# Changing a minibinder against an ISXO2-like transposase domain

The target was an ISXO2-like transposase domain-containing protein from Cicadellinae.

Target sequence: MCLMCDMGLIESLRLDRDWIVEFLVEHGVFNSEINCRRCGSQLPLDKNKLMYRCHRYISIRKQKKKRCGIQLSAKVDTVFKNSHIDLVIWWRFITVFLHLRPPRTNLIMEELGVAALTISQCSKIIREVLIHSCFSNSEQVGGDSKYVEAVEAVLDKSRTEQMADTYQLALSCVEIESGKSFFVVIENPEPANLIAVFREWILPNTFVVTDSNTIYSCLDDKQFLEFTSQQAINFVKPKMMKQYNKSIERTWREVRLAVPSSTSFGSNIAGFLAEYQFKRKYERLQRLHHFFKAAGDMFKNDFKQESGSMES

Starting binder: SRRRKIEGLQSFIRRLEELIEDPAVLEALEELSRAVDRLEEGGSEDDLRKAFRRFYEAQRRVDDDDD

All structures and effects described here were computed predictions, not measurements.

## Binder helices 2 and 3

The first step changed the binder's Val25 to Leu and Tyr56 to Leu, and the predicted verdict was reduced binding. Val25, in helix 2, had only grazed the target's Met240. Tyr56, in helix 3, had packed against the target's Tyr216, Leu219, Leu225 and Phe235 and hydrogen-bonded to Asn234 and the Phe235 backbone. The variant could not be placed reliably. Losing the tyrosine was the likelier cause, although the changes were not separated. The starting design remained the template.

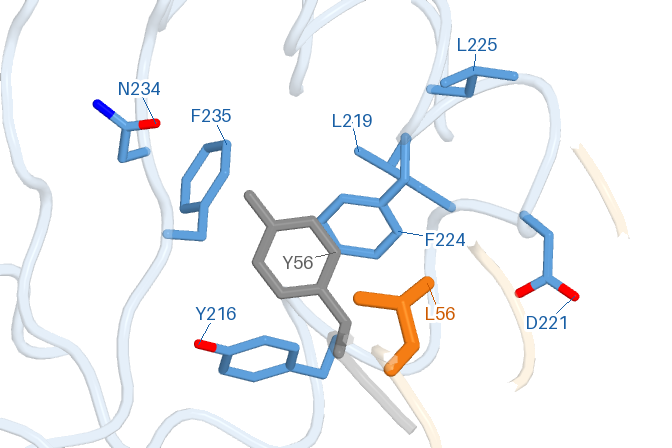
Tyr56 to Leu, with the old side chain in gray, the new one in orange and target residues, including Tyr216, Leu225 and Phe235, in blue. In every panel, a dashed line is a polar contact in that particular model; only those that persist from model to model count as bonds in the text.

## The later turns of binder helix 1

With Arg15 changed to Phe, the binder's predicted affinity rose above the template's. The arginine had hydrogen-bonded to the target's Ser145 and lain against Phe207. The phenylalanine packed on the target's Tyr147 and Met241, a largely nonpolar patch that probably suited a ring better than a charge. The binder's Arg4 also gained a salt bridge to the target's Asp144. This variant became the template.

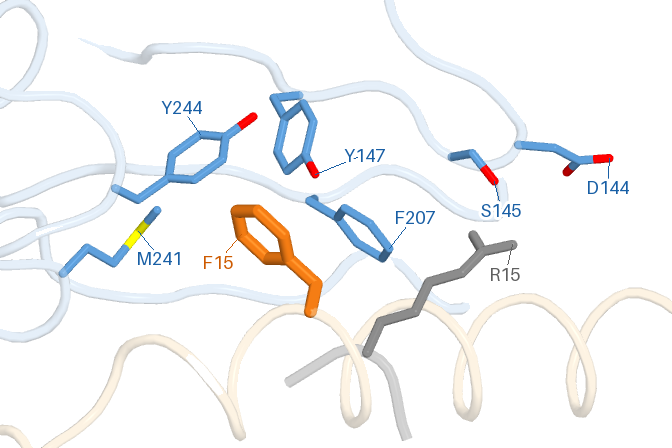
Arg15 to Phe, beside target residues Ser145, Tyr147, Phe207 and Met241.

For Glu17 to Arg together with Leu19 to Arg, the predicted outcome was a gain of affinity. Position 17 had no stable contact with the target before or after. Leu19 had rested on the target's Met241 and Tyr244, whereas Arg19 kept Met241 and made a backbone-to-backbone hydrogen bond with Lys242. That bond needs no particular side chain, so the contacts explained little, and neither change could be credited alone. Both were carried forward.

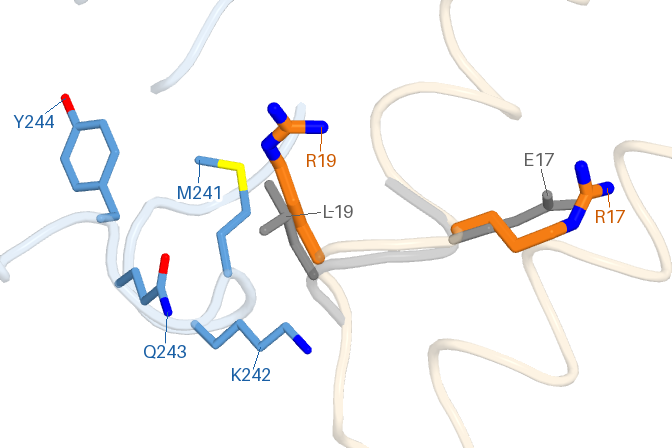
Leu19 to Arg and Glu17 to Arg, shown with target residues Met241, Lys242 and Tyr244.

## Around the target's Glu226, Asp144 and Gln230

The computed verdict on Arg49 to Lys, in binder helix 3, was essentially unchanged binding. The arginine had packed on the target's Leu225 and Glu226, and the lysine lay against Glu226 and Ser229, forming a salt bridge with the glutamate. Other contacts lapsed, including a hydrogen bond from the binder's Arg53 to the target's Asp220 backbone, and may have offset the new bridge. Arg49 was kept.

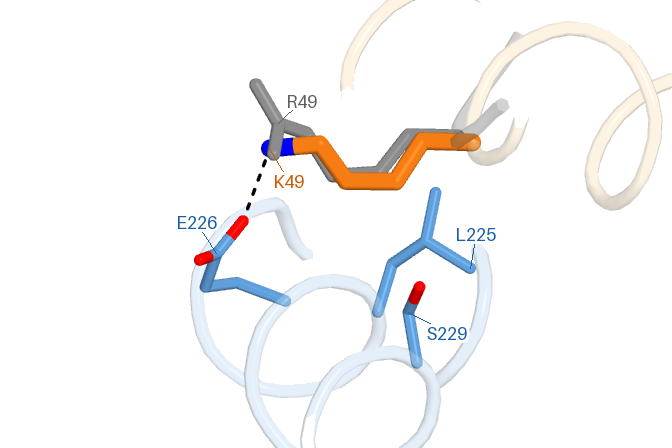
Arg49 to Lys, near target residues Leu225, Glu226 and Ser229.

When Arg4, near the start of helix 1, was changed to Leu, the modelled affinity sank below the template's. The salt bridge to the target's Asp144 disappeared, and the leucine merely brushed Asn205. An uncharged side chain presumably had little to offer these polar loop residues, and Arg4 stayed.

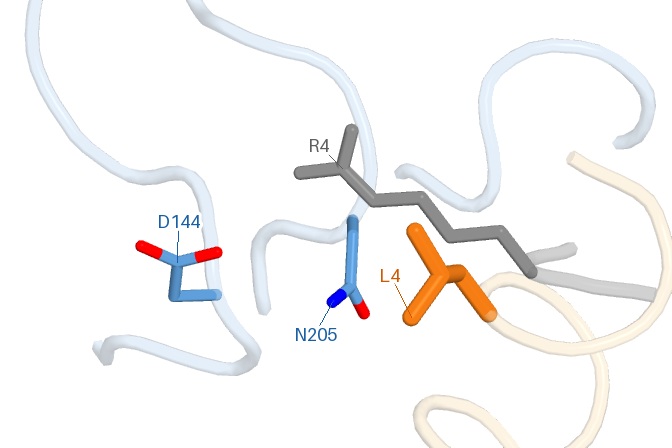
Arg4 to Leu, with target residues Asp144 and Asn205.

At the next binder position, Lys5 to Arg brought a predicted gain of affinity. The lysine had simply packed on the target's Gln230. Arginine kept that contact and added hydrogen bonds to the backbone of Ser229 and Gln230, while the binder's Glu45 also bonded to Gln230. A guanidinium group can donate to neighboring carbonyl oxygens at once, which probably suited the end of this target helix. The variant became the template.

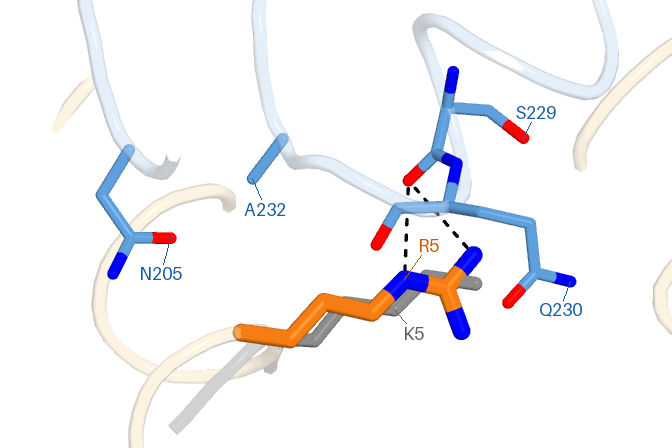
Lys5 to Arg, facing target residues Ser229, Gln230 and Ala232.

Changing this Arg5 to Gln drew a verdict of weaker predicted binding. Glutamine still hydrogen-bonded to the backbone of the target's Ser229 but no longer to that of Gln230, and the bond from the binder's Glu45 was lost too. The shorter, neutral amide seemed only a partial substitute, and Arg5 was retained.

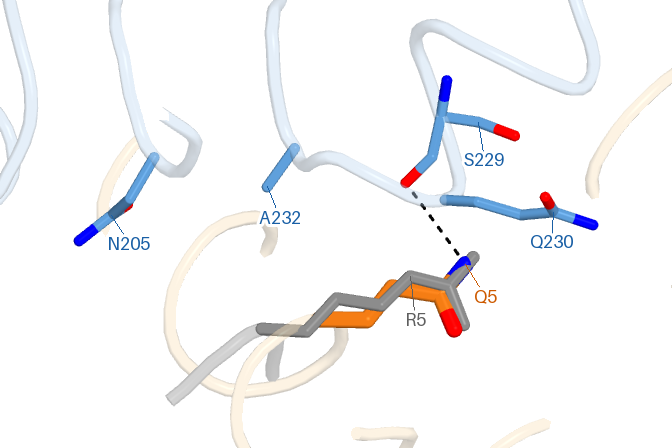
Arg5 to Gln, with target residues Ser229, Gln230 and Ala232.

## Along the target's Phe235 strand and its flanks

With Phe55 changed to Arg in binder helix 3, the expected affinity fell far below the template's, and no dependable binding arrangement emerged. The phenylalanine had made only glancing contact with the target's Phe235, too little to explain the loss. It may have supported the binder's own fold, or a charge may have been poorly tolerated beside the nonpolar strand. The change was dropped.

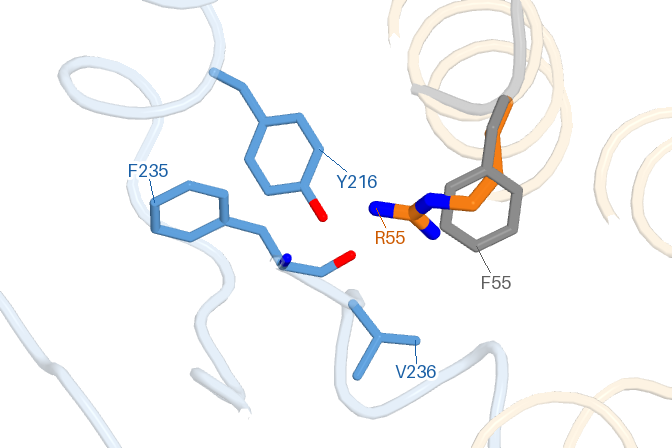
Phe55 to Arg, with the variant laid onto the template's pose near target residues Tyr216, Phe235 and Val236.

For Leu9 to Ala in helix 1 with Asp66 to Tyr in helix 3, the prediction was no real change in affinity. Leu9 had packed on the target's Ala232, whereas alanine only skimmed Asn234. Tyr66 still lay against the target's Lys239 but lacked the aspartate's salt bridge. Meanwhile, the binder's Arg5 traded its bond to the target's Ser229 backbone for a salt bridge with Glu226, so losses and gains may have balanced. Neither change was adopted.

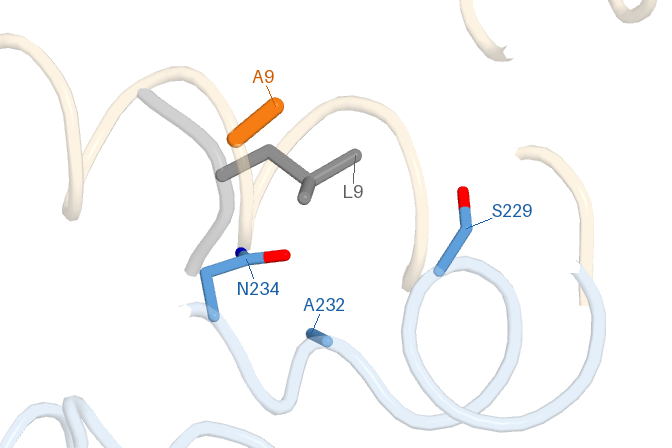
Leu9 to Ala, near target residues Ser229, Ala232 and Asn234.

The modelled verdict on the binder's Tyr56 to Met was sharply reduced binding. Methionine kept contact with the target's Tyr216 but met Asp221 and Phe224 instead of Leu219, Leu225 and Phe235, and the hydrogen bond to the Phe235 backbone vanished. The whole binder shifted, pulling its Phe12 off the target's Phe207. Together with the earlier leucine variant, this suggested that the site wanted a rigid ring tipped with a hydroxyl, beyond mere hydrophobic bulk. Tyr56 remained.

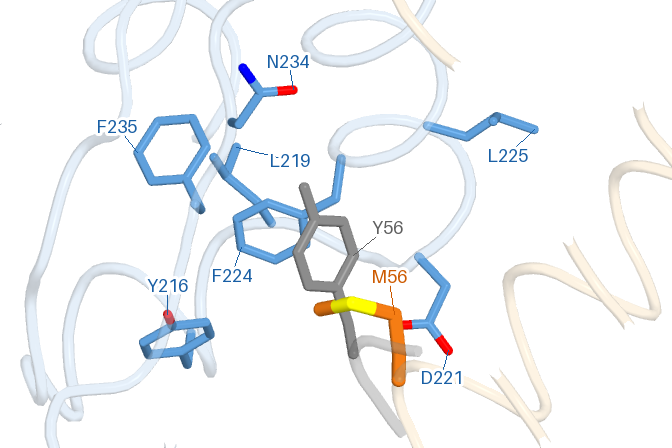
Tyr56 to Met, among target residues Tyr216, Leu219, Asp221, Phe224, Leu225 and Phe235.

With Phe52 changed to Tyr and Asp63 to Glu, both in helix 3, the predicted affinity stayed about level with the template's. Tyr52 preserved packing on the target's Ser229 and Asn234, reached Leu225 and hydrogen-bonded to Asn234. Glu63 gave up the aspartate's salt bridges to the target's Lys237 and Lys239 despite carrying the same charge. The effects may have cancelled, and the template was left as it was.

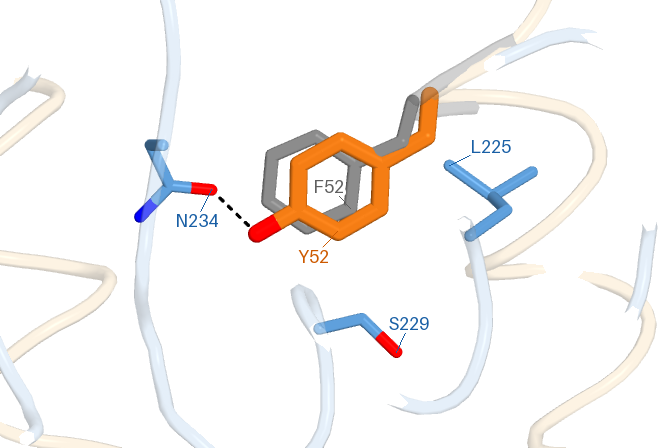
Phe52 to Tyr, beside target residues Leu225, Ser229 and Asn234.

## From the target's Gln230 to Lys242

For the binder's Arg5 to Leu, the predicted outcome was a large loss of affinity. Leucine made only faint contact with the target's Gln230, Gln231 and Ala232, and its side chain could form none of arginine's hydrogen bonds. Farther along helix 1, Leu16 and Arg19 lost their packing on the target's Met241. That leucine cost more than glutamine fitted a preference for hydrogen-bond donors here, and Arg5 stayed.

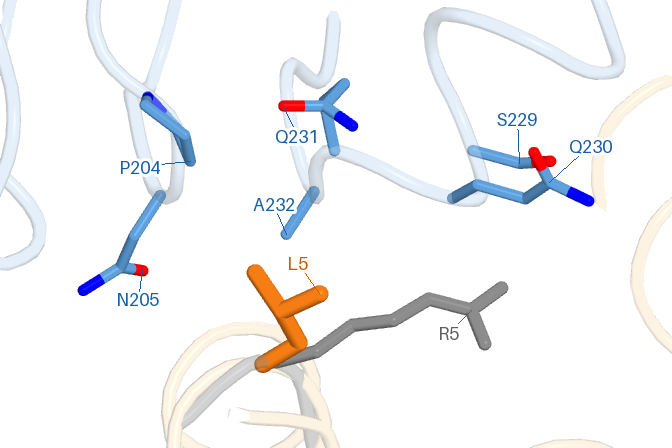
Arg5 to Leu, with target residues Ser229, Gln230, Gln231 and Ala232.

The verdict on Glu21 to Asp, in the binder loop after helix 1, was much the same predicted binding. Both acids rested against the target's Lys242 without forming a salt bridge, so the difference in length apparently mattered little. Glu21 was kept.

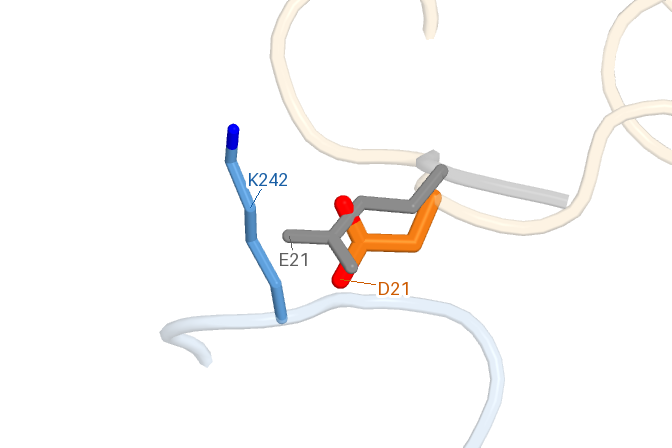
Glu21 to Asp, next to the target's Lys242.

The computed affinity of the Arg19 to Lys variant was also on a par with the template's. Lysine packed on the target's Met241 as arginine had, and the backbone hydrogen bond with Lys242 reappeared. Either long, basic side chain seemed able to lay its nonpolar stem against the methionine. Arg19 remained in place.

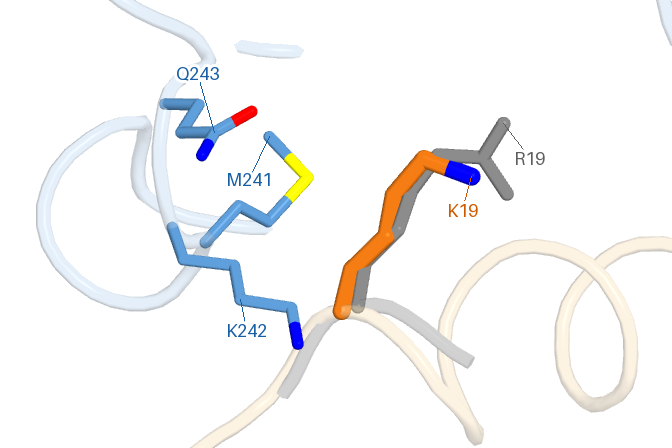
Arg19 to Lys, with target residues Met241, Lys242 and Gln243.

For Gln59 to Ile, in binder helix 3, the prediction was a loss of affinity. Glutamine had hydrogen-bonded to the target's Tyr216 and the backbone of Phe235 and Lys237, while packing on Val236 and Met240. Isoleucine touched Lys237 and Met240 but offered no polar group. The amide, which both donates and accepts hydrogen bonds, probably satisfied backbone atoms that packing alone could not. Gln59 was retained.

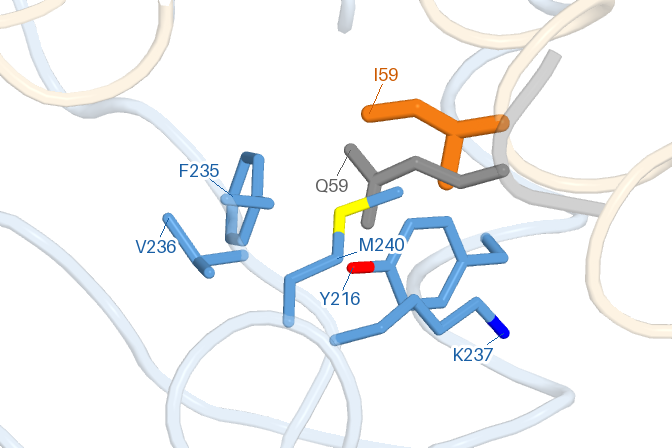
Gln59 to Ile, among target residues Tyr216, Phe235, Val236, Lys237 and Met240.

## The whole interface

The best design combined Lys5 to Arg, Arg15 to Phe, Glu17 to Arg and Leu19 to Arg. It had a confidently modelled interface and was predicted to bind far better than the starting design.

Final binder: SRRRRIEGLQSFIRFLRERIEDPAVLEALEELSRAVDRLEEGGSEDDLRKAFRRFYEAQRRVDDDDD

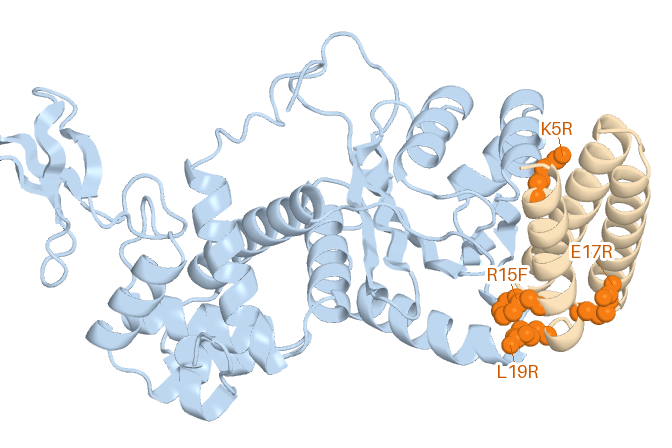
The final complex, with the target in pale blue, the binder in pale orange and the side chains that differ from the start as orange spheres.

On binder helix 3, the predictions favored Tyr56 and Gln59, which combined packing with hydrogen bonds to the target's backbone around Phe235, and Phe55 beside them. On helix 1, they favored Arg4 for the target's Asp144, Arg5 for the backbone of Ser229 and Gln230, and an aromatic residue at 15 for Tyr147, Phe207 and Met241. The binder's Phe12 and Arg60, never varied, added packing on the target's Phe207 and a salt bridge to Asp220, respectively.

Conservative swaps at binder positions 19, 21 and 49 appeared tolerable but unrewarding. The predictions argued against a positive charge at 55, and against aliphatic side chains at 4, 5, 56 and 59, where the target offered polar partners.